# An antibody Fv against a DNA-packaging protein

One arginine on a helix of the target, a DNA-packaging protein from Lactobacillaceae, meets both chains of this antibody Fv. All structures and binding effects here are predicted by computation, and none is measured.

Target: MAVTPEDIKNSLRIDVTADDVMIQQYIDNAKAYVQEAVDSDTDLTQYTQYDFAVSLLTQFWYQNRVIDMQQTPYQVVSMIQQLRGLIS

Starting Fv: VH: QVQLQQSGPRLVRPSQTLSLTCAISGDSITSFKYTWNWIRQSPSRGLEWLGYTLIFGGVGNDYAVSVKSRITVNPDTSRNQFTLQLNSVTPEDTALYYCARVGKKGEIDYWGQGTLVTVSS VL: QSALTQPASVSGSPGQSITISCTGTSSDIGGYKFVSWYQQHPDKAPKVLLYYVSNRPSGVSSRFSGSKSGNTASLTISGLQAEDQADYHCSSVNINGQRVFGGGTKLTVL

Here is the predicted structure of the unmutated complex.
């Protein structure tokens, strides 16, 4: 399932639309970042690990958008490594 | 050409912290297609993975269960290095320590020169 | 004990083919394609021969090949040569993200 701004807002308990465009930009950037970290050519959308990585990375960036240098959530690291081990 | 150059003390007393540094040349520690790892080798335990760091969004880590309570692996982006700190060492931590680069497909493709660390009184 | 089981030693004559096995549980070796093999000569760091089950890095002879079936990975060395005498290690990443190694296999070329 594709990650949407509503998915992110539900996870973060946001009930307004003021940040929807910015959240979509973080989603798009997270998709690109995860794709490049795993493989540039493989369709990752068939793996549930991809949707989790995109969602968690988007939440991480949104929550920390004013702070530099944070610890990446373990589950993001775990999902990247799982994806690397599953693709052909 | 990628090179991993290790440094750090070779003798550490029990209960102290083992600290090693791995300097990277020919690549950047911020390259998120790699994880930057520590692996040790001893006659009794063979090769043993200890943990890694990578920079992906922020600083990411994973550690071997056997040492997770005592280990820290930190990147230093300004010096293009990463470190191993292993707290509360015992003689069982005596080993040849390697830093290593691991690629997206799990390949350990570059190894440091190795540092034989002895833990003894 | 090592999470992955390898024979302690294997021997062969020049020109022969040999196979080294690496067996673990489904959680240790069966889930991901992170099987890799390393050659280690005395007093040297290990050198990658194969990764992702069967991929061969540039510069590694095509005499080295790898496969996996179920929970067993195999390294095959064809056309055995004297310089193939070394220790061979298998490695995998298990379902919990832990990298594991076999106990190693000493190959003697007679």
């Amino acid at each position: 399932m594709a990650v949407t701004p509503e998915d992110i807002k539900n996870s973060l308990r946001i009930d307004v639309t003021a940040d929807d465009v910015m959240i979509q930009q973080y989603i798009d950037n997270a998709k690109a970042y995860v794709q490049e970290a795993v493989d540039s050519d493989t369709d990752l959308t068939q793996y549930t690990q991809y949707d989790f990585a995109v969602s968690l990375l988007t939440q991480f960036w949104y929550q920390n958008r004013v702070i530099d240098m944070q610890q990446t959530p373990y589950q993001v690291v775990s999902m990247i490594q799982q994806l690397r081990g599953l693709i052909s | 050409q990628v090179q991993l150059q290790q440094s750090g003390p070779r003798l550490v007393r029990p209960s102290q912290t083992l600290s090693l540094t791995c300097a990277i040349s020919g690549d950047s520690i911020t390259s998120f297609k790699y994880t930057w790892n520590w692996i040790r080798q001893s006659p009794s335990r063979g090769l043993e993975w200890l943990g890694y760091t990578l920079i992906f969004g922020g600083v990411g880590n994973d550690y071997a269960v056997s040492v997770k309570s005592r280990i820290t692996v930190n990147p230093d982006t300004s010096r293009n290095q990463f470190t191993l700190q292993l707290n509360s060492v015992t003689p069982e931590d005596t080993a040849l320590y390697y830093c290593a680069r691991v690629g997206k497909k799990g390949e350990i493709d570059y190894w440091g020169q190795g540092t034989l660390v002895t833990v003894s009184s | 004990q090592s999470a992955l089981t390898q024979p302690a030693s294997v021997s062969g004559s020049p020109g022969q083919s040999i196979t080294i096995s690496c067996t673990g549980t489904s959680s240790d070796i069966g889930g991901y394609k992170f099987v890799s093999w390393y050659q280690q000569h005395p007093d040297k760091a290990p050198k990658v021969l194969l990764y992702y089950v069967s991929n061969r890095p540039s510069g590694v002879s095509s005499r080295f090949s790898g496969s996996k079936s179920g929970n067993t990975a195999s390294l095959t060395i064809s056309g055995l040569q004297a310089e193939d005498q070394a220790d061979y290690h298998c490695s995998s990443v298990n379902i919990n993200g832990q990298r594991v190694f076999g106990g190693g296999t000493k190959l003697t070329v007679l």

Numbering is sequential along each chain rather than by an antibody scheme. The arginine, target Arg84, touches heavy-chain Phe32 and Lys104 and light-chain Phe34 and Tyr52. Each mutant is built on and compared with the incumbent, the best design so far.

## CDR-L3 and the heavy-chain loops

Q: What does light-chain p.Gly97Leu do in CDR-L3?

A: Predicted binding is stronger. Glycine makes no lasting contact, whereas leucine rests against target Ser78, Gln81 and Gln82, although light-chain Phe34 loses Gln81. Covering more of this helix probably helps, since even polar side chains offer carbon to pack against. This mutant becomes the incumbent.

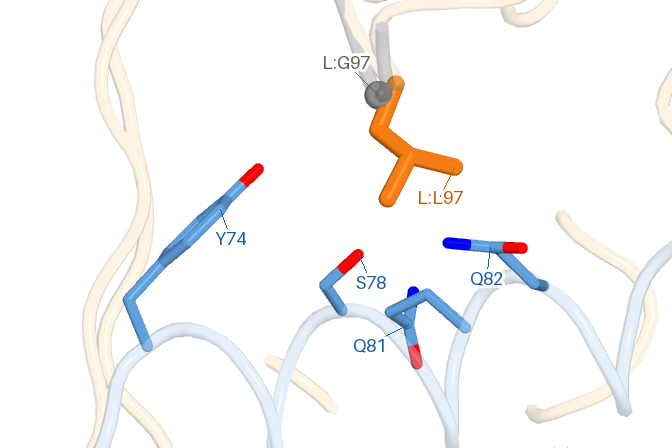
Light-chain p.Gly97Leu is shown with the old side chain gray, the new one orange, and target Tyr74, Ser78, Gln81 and Gln82 blue. Only one of the repeated predictions is pictured each time, with dashes for its possible hydrogen bonds; the text counts only contacts that most of the models share.

Q: How does heavy-chain p.Phe56Ile fare in CDR-H2?

A: Predicted binding is about the same. Phenylalanine touches target Tyr33, Val34, Ala37, Leu57, Val76 and Ile80. Isoleucine keeps only Tyr33 and Ile80, plus the backbone hydrogen bond to target Thr72, so the ring's reach seems dispensable. The incumbent stays.

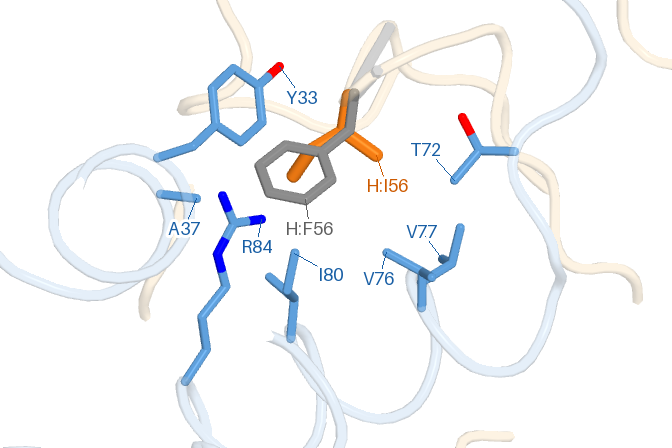
Heavy-chain p.Phe56Ile appears with target Tyr33, Ala37, Thr72 and Ile80.

Q: What about heavy-chain p.Lys104Arg + light-chain p.Leu97Phe?

A: The pair is expected to reduce affinity. In CDR-H3, arginine preserves lysine's hydrogen bond to the target Glu36 backbone and its packing against Ala37, Val38 and Arg84. Phenylalanine keeps target Gln81 and Gln82 but loses Ser78. That small difference does not establish which change is responsible, and neither is kept.

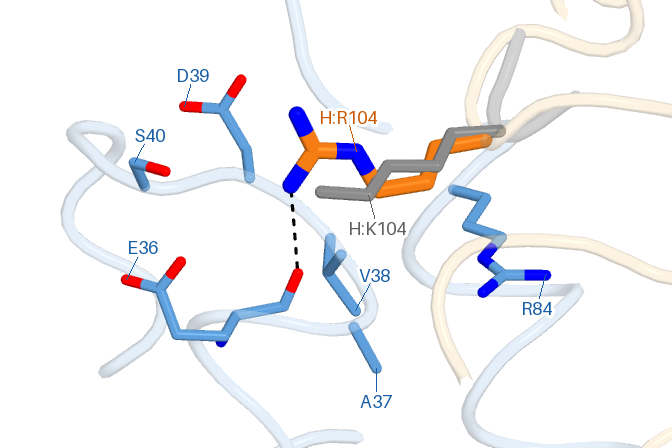
Heavy-chain p.Lys104Arg is drawn beside target Glu36, Ala37, Val38 and Arg84.

Q: What follows from heavy-chain p.Gly60Phe + light-chain p.Leu97Gly?

A: Predicted binding is stronger, making this the incumbent. In CDR-H2, Gly60 only grazes target Thr72 and Val77, while phenylalanine lies against both and Tyr74. Heavy-chain Tyr52 gains a hydrogen bond to target Gln81. Target Val77 trades heavy-chain Tyr52 and Leu54 for Phe56, which leaves target Val34.

Restoring light-chain Gly97 gives up leucine's contacts and leaves Phe60 as the only difference from the start. The ring therefore earns the credit, probably by covering hydrophobic surface.

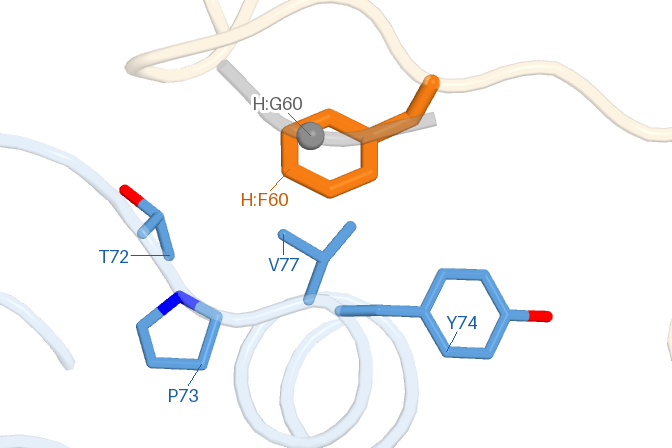
Heavy-chain p.Gly60Phe is shown with target Thr72, Pro73, Tyr74 and Val77.

Q: On this background, what does heavy-chain p.Phe56Ile do?

A: Expected affinity is essentially unchanged, and the incumbent stays. Isoleucine gives up target Tyr33, Ala37 and Ile80 but holds Val77 and the backbone bond to Thr72. A smaller hydrophobic residue again seems sufficient.

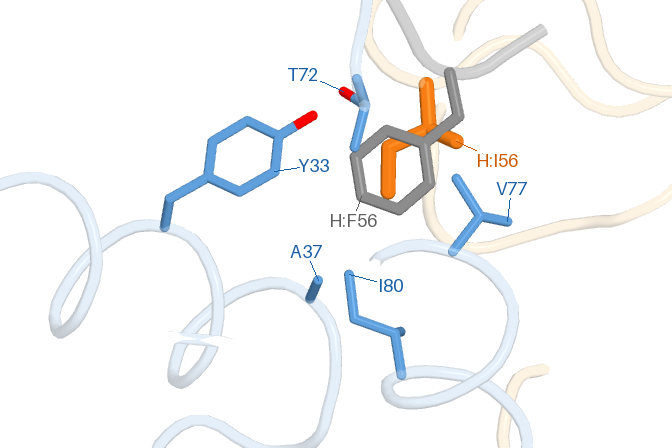
Heavy-chain p.Phe56Ile appears among target Tyr33, Ala37, Thr72, Val77 and Ile80.

## The helix ends around target Glu36 and Gly85

Q: How does light-chain p.Lys33Asn fare in CDR-L1?

A: By the model, it is about as likely to bind, and it is not adopted. The backbone-to-backbone bond with target Gly85 persists, and asparagine adds hydrogen bonds to the Gly85 and Ile87 backbone. These may merely replace bonds to water.

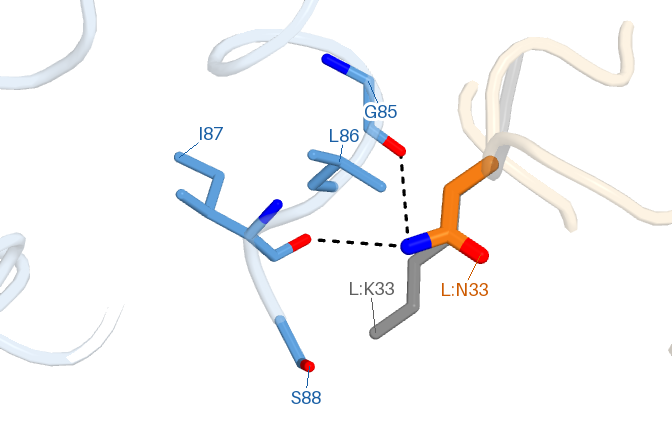
Light-chain p.Lys33Asn is drawn with target Gly85, Leu86, Ile87 and Ser88.

Q: What happens with heavy-chain p.Lys104Ile?

A: Predicted binding is far weaker. Isoleucine still touches target Arg84, but the bond to the Glu36 backbone disappears and the pose shifts. Lysine's amine plausibly anchors the loop at a helix end, where backbone carbonyls are often available. Lysine stays.

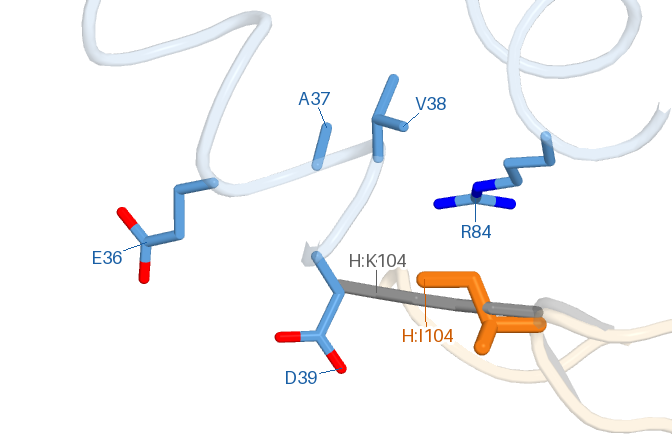
Heavy-chain p.Lys104Ile appears beside target Glu36, Ala37 and Arg84.

Q: And heavy-chain p.Lys104Gln + light-chain p.Tyr52Glu?

A: This mutant is far less likely to bind, by the model, and is set aside. Lysine's bond to target Glu36 goes, as do the CDR-L2 tyrosine's bonds to the Arg84 and Ile87 backbone. In a different pose, glutamine meets target Phe60, Pro73 and Tyr74, while glutamate bonds to target Gln71. The two effects cannot be separated.

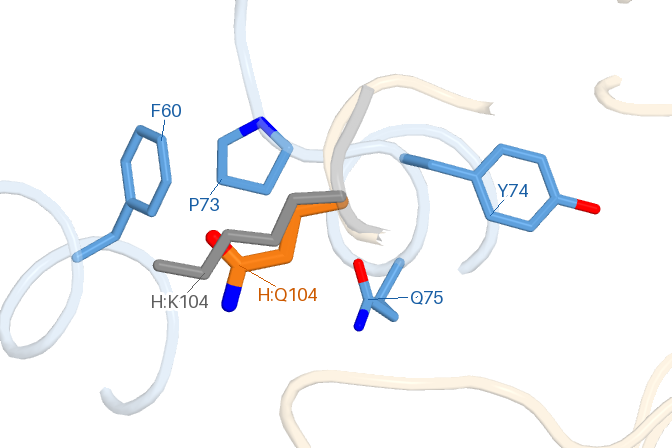
Heavy-chain p.Lys104Gln is shown near target Phe60, Pro73 and Tyr74, with the old binder laid onto the new pose.

## Along the helix from target Val77 to Leu86

Q: What comes of heavy-chain p.Phe56Ile + light-chain p.Gly97Leu?

A: Together they are expected to enhance affinity, and both enter the incumbent. Isoleucine again sheds target Tyr33, Ala37 and Ile80 while keeping Thr72 and Val77. Leucine adds packing against target Gln81 and Gln82. Because isoleucine alone makes little difference on this background, leucine probably supplies the gain.

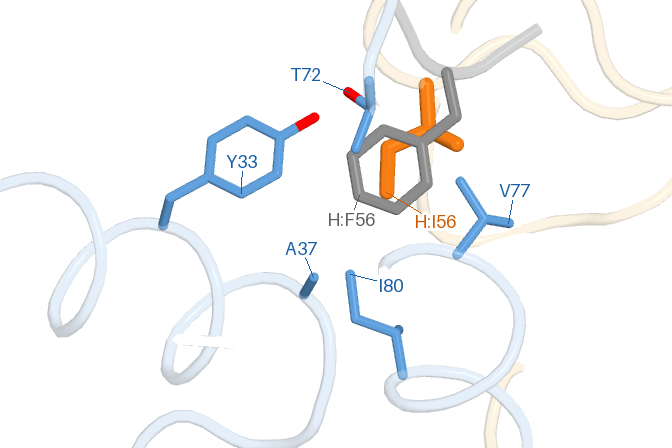
Heavy-chain p.Phe56Ile is drawn with target Tyr33, Thr72, Val77 and Ile80.

Q: What about heavy-chain p.Lys105Tyr + light-chain p.Lys33Asn?

A: Binding is far less likely, by the model, and no reliable pose emerges. In the incumbent, which stays, CDR-H3 Lys105 just brushes target Ile87, and light-chain Lys33 bonds to the target's Gly85 and Ile87 backbone. Asparagine's earlier neutrality casts suspicion on tyrosine, but that change is not tested alone.

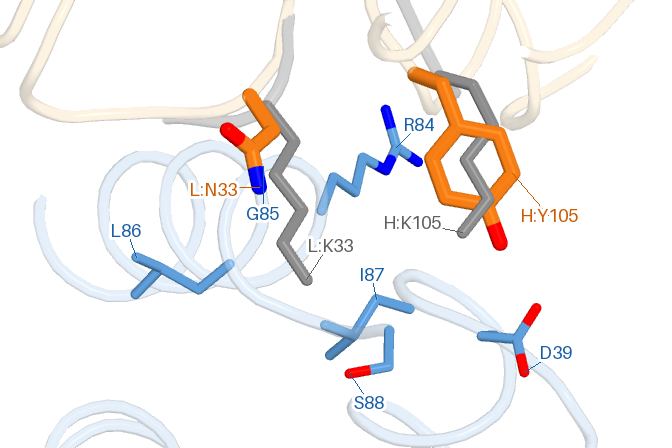
Heavy-chain p.Lys105Tyr + light-chain p.Lys33Asn is laid onto the earlier design's pose, near target Asp39, Arg84, Gly85 and Ile87.

Q: What does heavy-chain p.Ile56Asn do?

A: Predicted binding is much weaker, so isoleucine remains. Asparagine hydrogen-bonds to target Tyr33 and Thr72 but abandons Val77. Heavy-chain Phe32 exchanges target Glu36 for Tyr33, Val77 and Ile80, heavy-chain Gly57 loses its backbone bond with target Thr72, and light-chain Leu97 loses target Gln81. A polar amide probably suits this hydrophobic patch poorly.

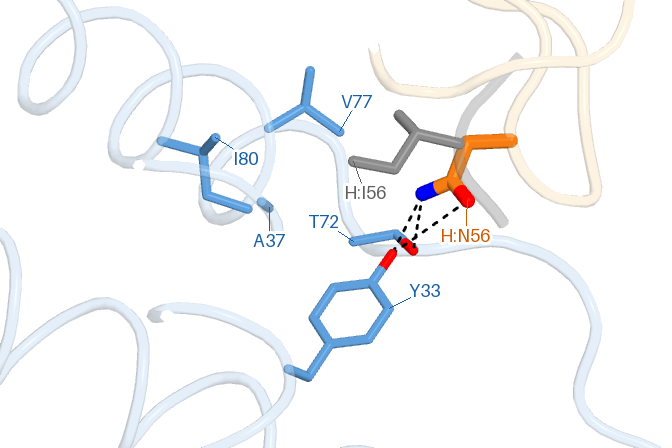
Heavy-chain p.Ile56Asn appears with target Tyr33, Thr72 and Val77.

## CDR-H3 and CDR-L1 around target Arg84

Q: How does heavy-chain p.Lys104Gly + light-chain p.Phe34Tyr fare?

A: It is expected to reduce affinity and is dropped. Glycine loses the bond to target Glu36 and scarcely reaches Arg84. Tyrosine keeps phenylalanine's contacts with target Arg84 and Gly85 and adds bonds to the Gln81 and Gly85 backbone. Losing lysine may outweigh these, though tyrosine's own effect is unknown.

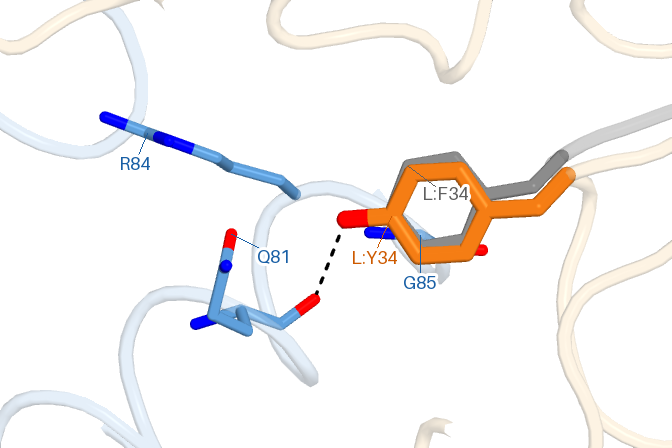
Light-chain p.Phe34Tyr is shown beside target Gln81, Arg84 and Gly85.

Q: What follows from heavy-chain p.Lys104Trp?

A: Predicted binding is weaker. Tryptophan retains target Arg84 and reaches Asp39 and Ile87, while heavy-chain Val59 gains a backbone bond to target Gln71. These additions may only partly repay the lost bond to target Glu36. The incumbent stands.

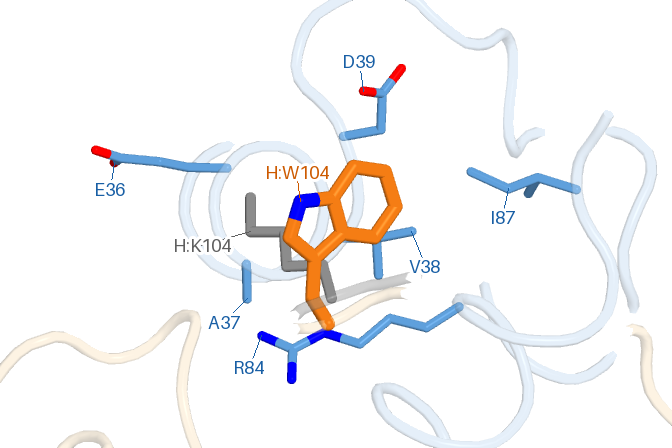
Heavy-chain p.Lys104Trp is drawn with target Glu36, Asp39, Arg84 and Ile87.

Q: And heavy-chain p.Lys104His + light-chain p.Tyr32Leu?

A: The pair is expected to reduce affinity sharply. Histidine keeps target Arg84 without bonding to Glu36, and leucine keeps target Gly85 and Leu86 without reaching Gln82. Heavy-chain Ile56 and Gly57 gain contact with target Tyr33, but heavy-chain Tyr52 and Gly57 lose their bonds to target Gln81 and Thr72, respectively. Either change could contribute, and neither is kept.

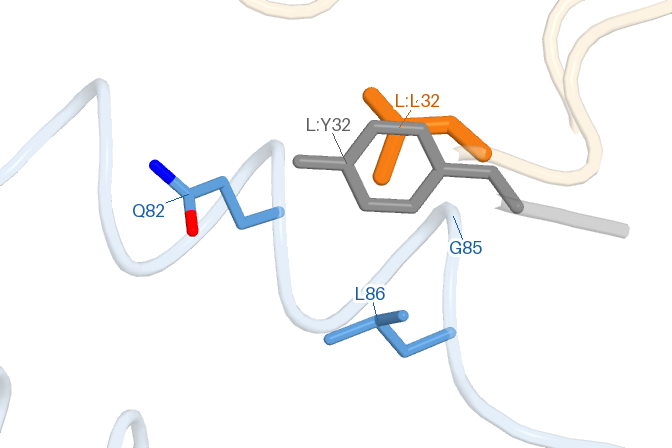
Light-chain p.Tyr32Leu appears beside target Gln82, Gly85 and Leu86.

Q: What does light-chain p.Tyr32Gln do alone?

A: By the model, the mutant is far less likely to bind, and it cannot be placed with confidence. Tyrosine, which stays, lies across target Gln82, Gly85 and Leu86. Glycine leaves room on a helix surface that a broad ring may fill better than a flexible amide.

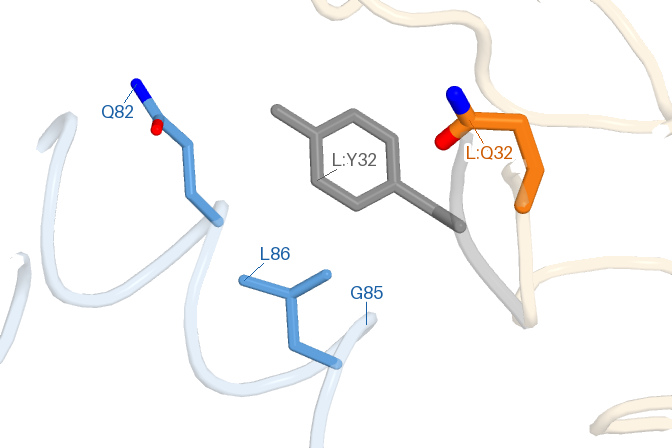
Light-chain p.Tyr32Gln is laid onto the earlier design's pose, beside target Gln82, Gly85 and Leu86.

Q: What happens with heavy-chain p.Lys104Ile + light-chain p.Lys33Asp?

A: Predicted binding is far weaker, with no dependable pose, and the incumbent holds. The lysines it replaces bond to the target backbone at Glu36, and at Gly85 and Ile87, respectively. Isoleucine alone is very costly on an earlier background, so aspartate's share is unclear.

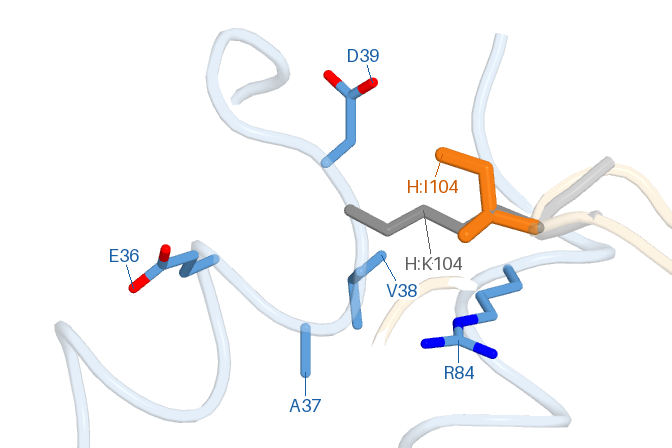
Heavy-chain p.Lys104Ile is laid onto the earlier design's pose, near target Glu36, Asp39 and Arg84.

## The whole interface

The best design carries heavy-chain p.Phe56Ile + heavy-chain p.Gly60Phe + light-chain p.Gly97Leu. Its predicted binding is far stronger than the starting Fv's, and its interface is modelled confidently.

Best Fv: VH: QVQLQQSGPRLVRPSQTLSLTCAISGDSITSFKYTWNWIRQSPSRGLEWLGYTLIIGGVFNDYAVSVKSRITVNPDTSRNQFTLQLNSVTPEDTALYYCARVGKKGEIDYWGQGTLVTVSS VL: QSALTQPASVSGSPGQSITISCTGTSSDIGGYKFVSWYQQHPDKAPKVLLYYVSNRPSGVSSRFSGSKSGNTASLTISGLQAEDQADYHCSSVNINLQRVFGGGTKLTVL

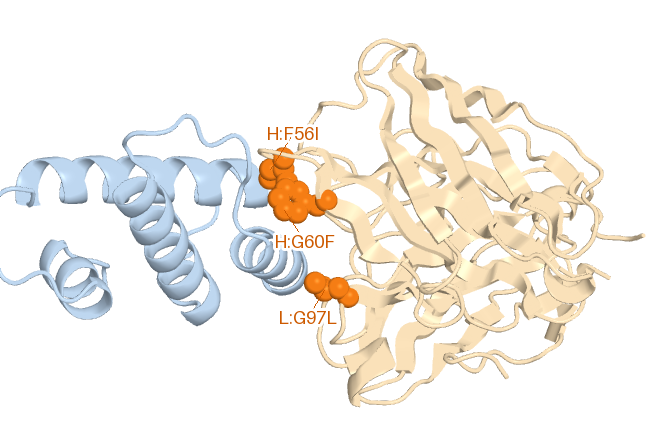
The whole complex shows the target in pale blue, the binder in pale orange, and side chains that differ from the start as orange spheres.

The predictions favor an aromatic ring at heavy-chain position 60, against target Thr72, Tyr74 and Val77, and leucine at light-chain position 97, against target Gln81 and Gln82. At heavy-chain position 56, either hydrophobic residue, phenylalanine or isoleucine, serves. They also favor keeping heavy-chain Lys104, which bonds to the target Glu36 backbone, and light-chain Tyr32 over target Gly85. Light-chain Lys33, Phe34 and Tyr52 complete the contacts from target Arg84 to Ile87, though their individual requirements are less certain.

The changes to avoid, by these predictions, are replacing heavy-chain Lys104 and putting a polar amide at heavy-chain position 56 or light-chain position 32. Extra hydrogen bonds alone are a poor guide here: the predicted gains come from placing hydrophobic side chains where glycines leave target surface uncovered.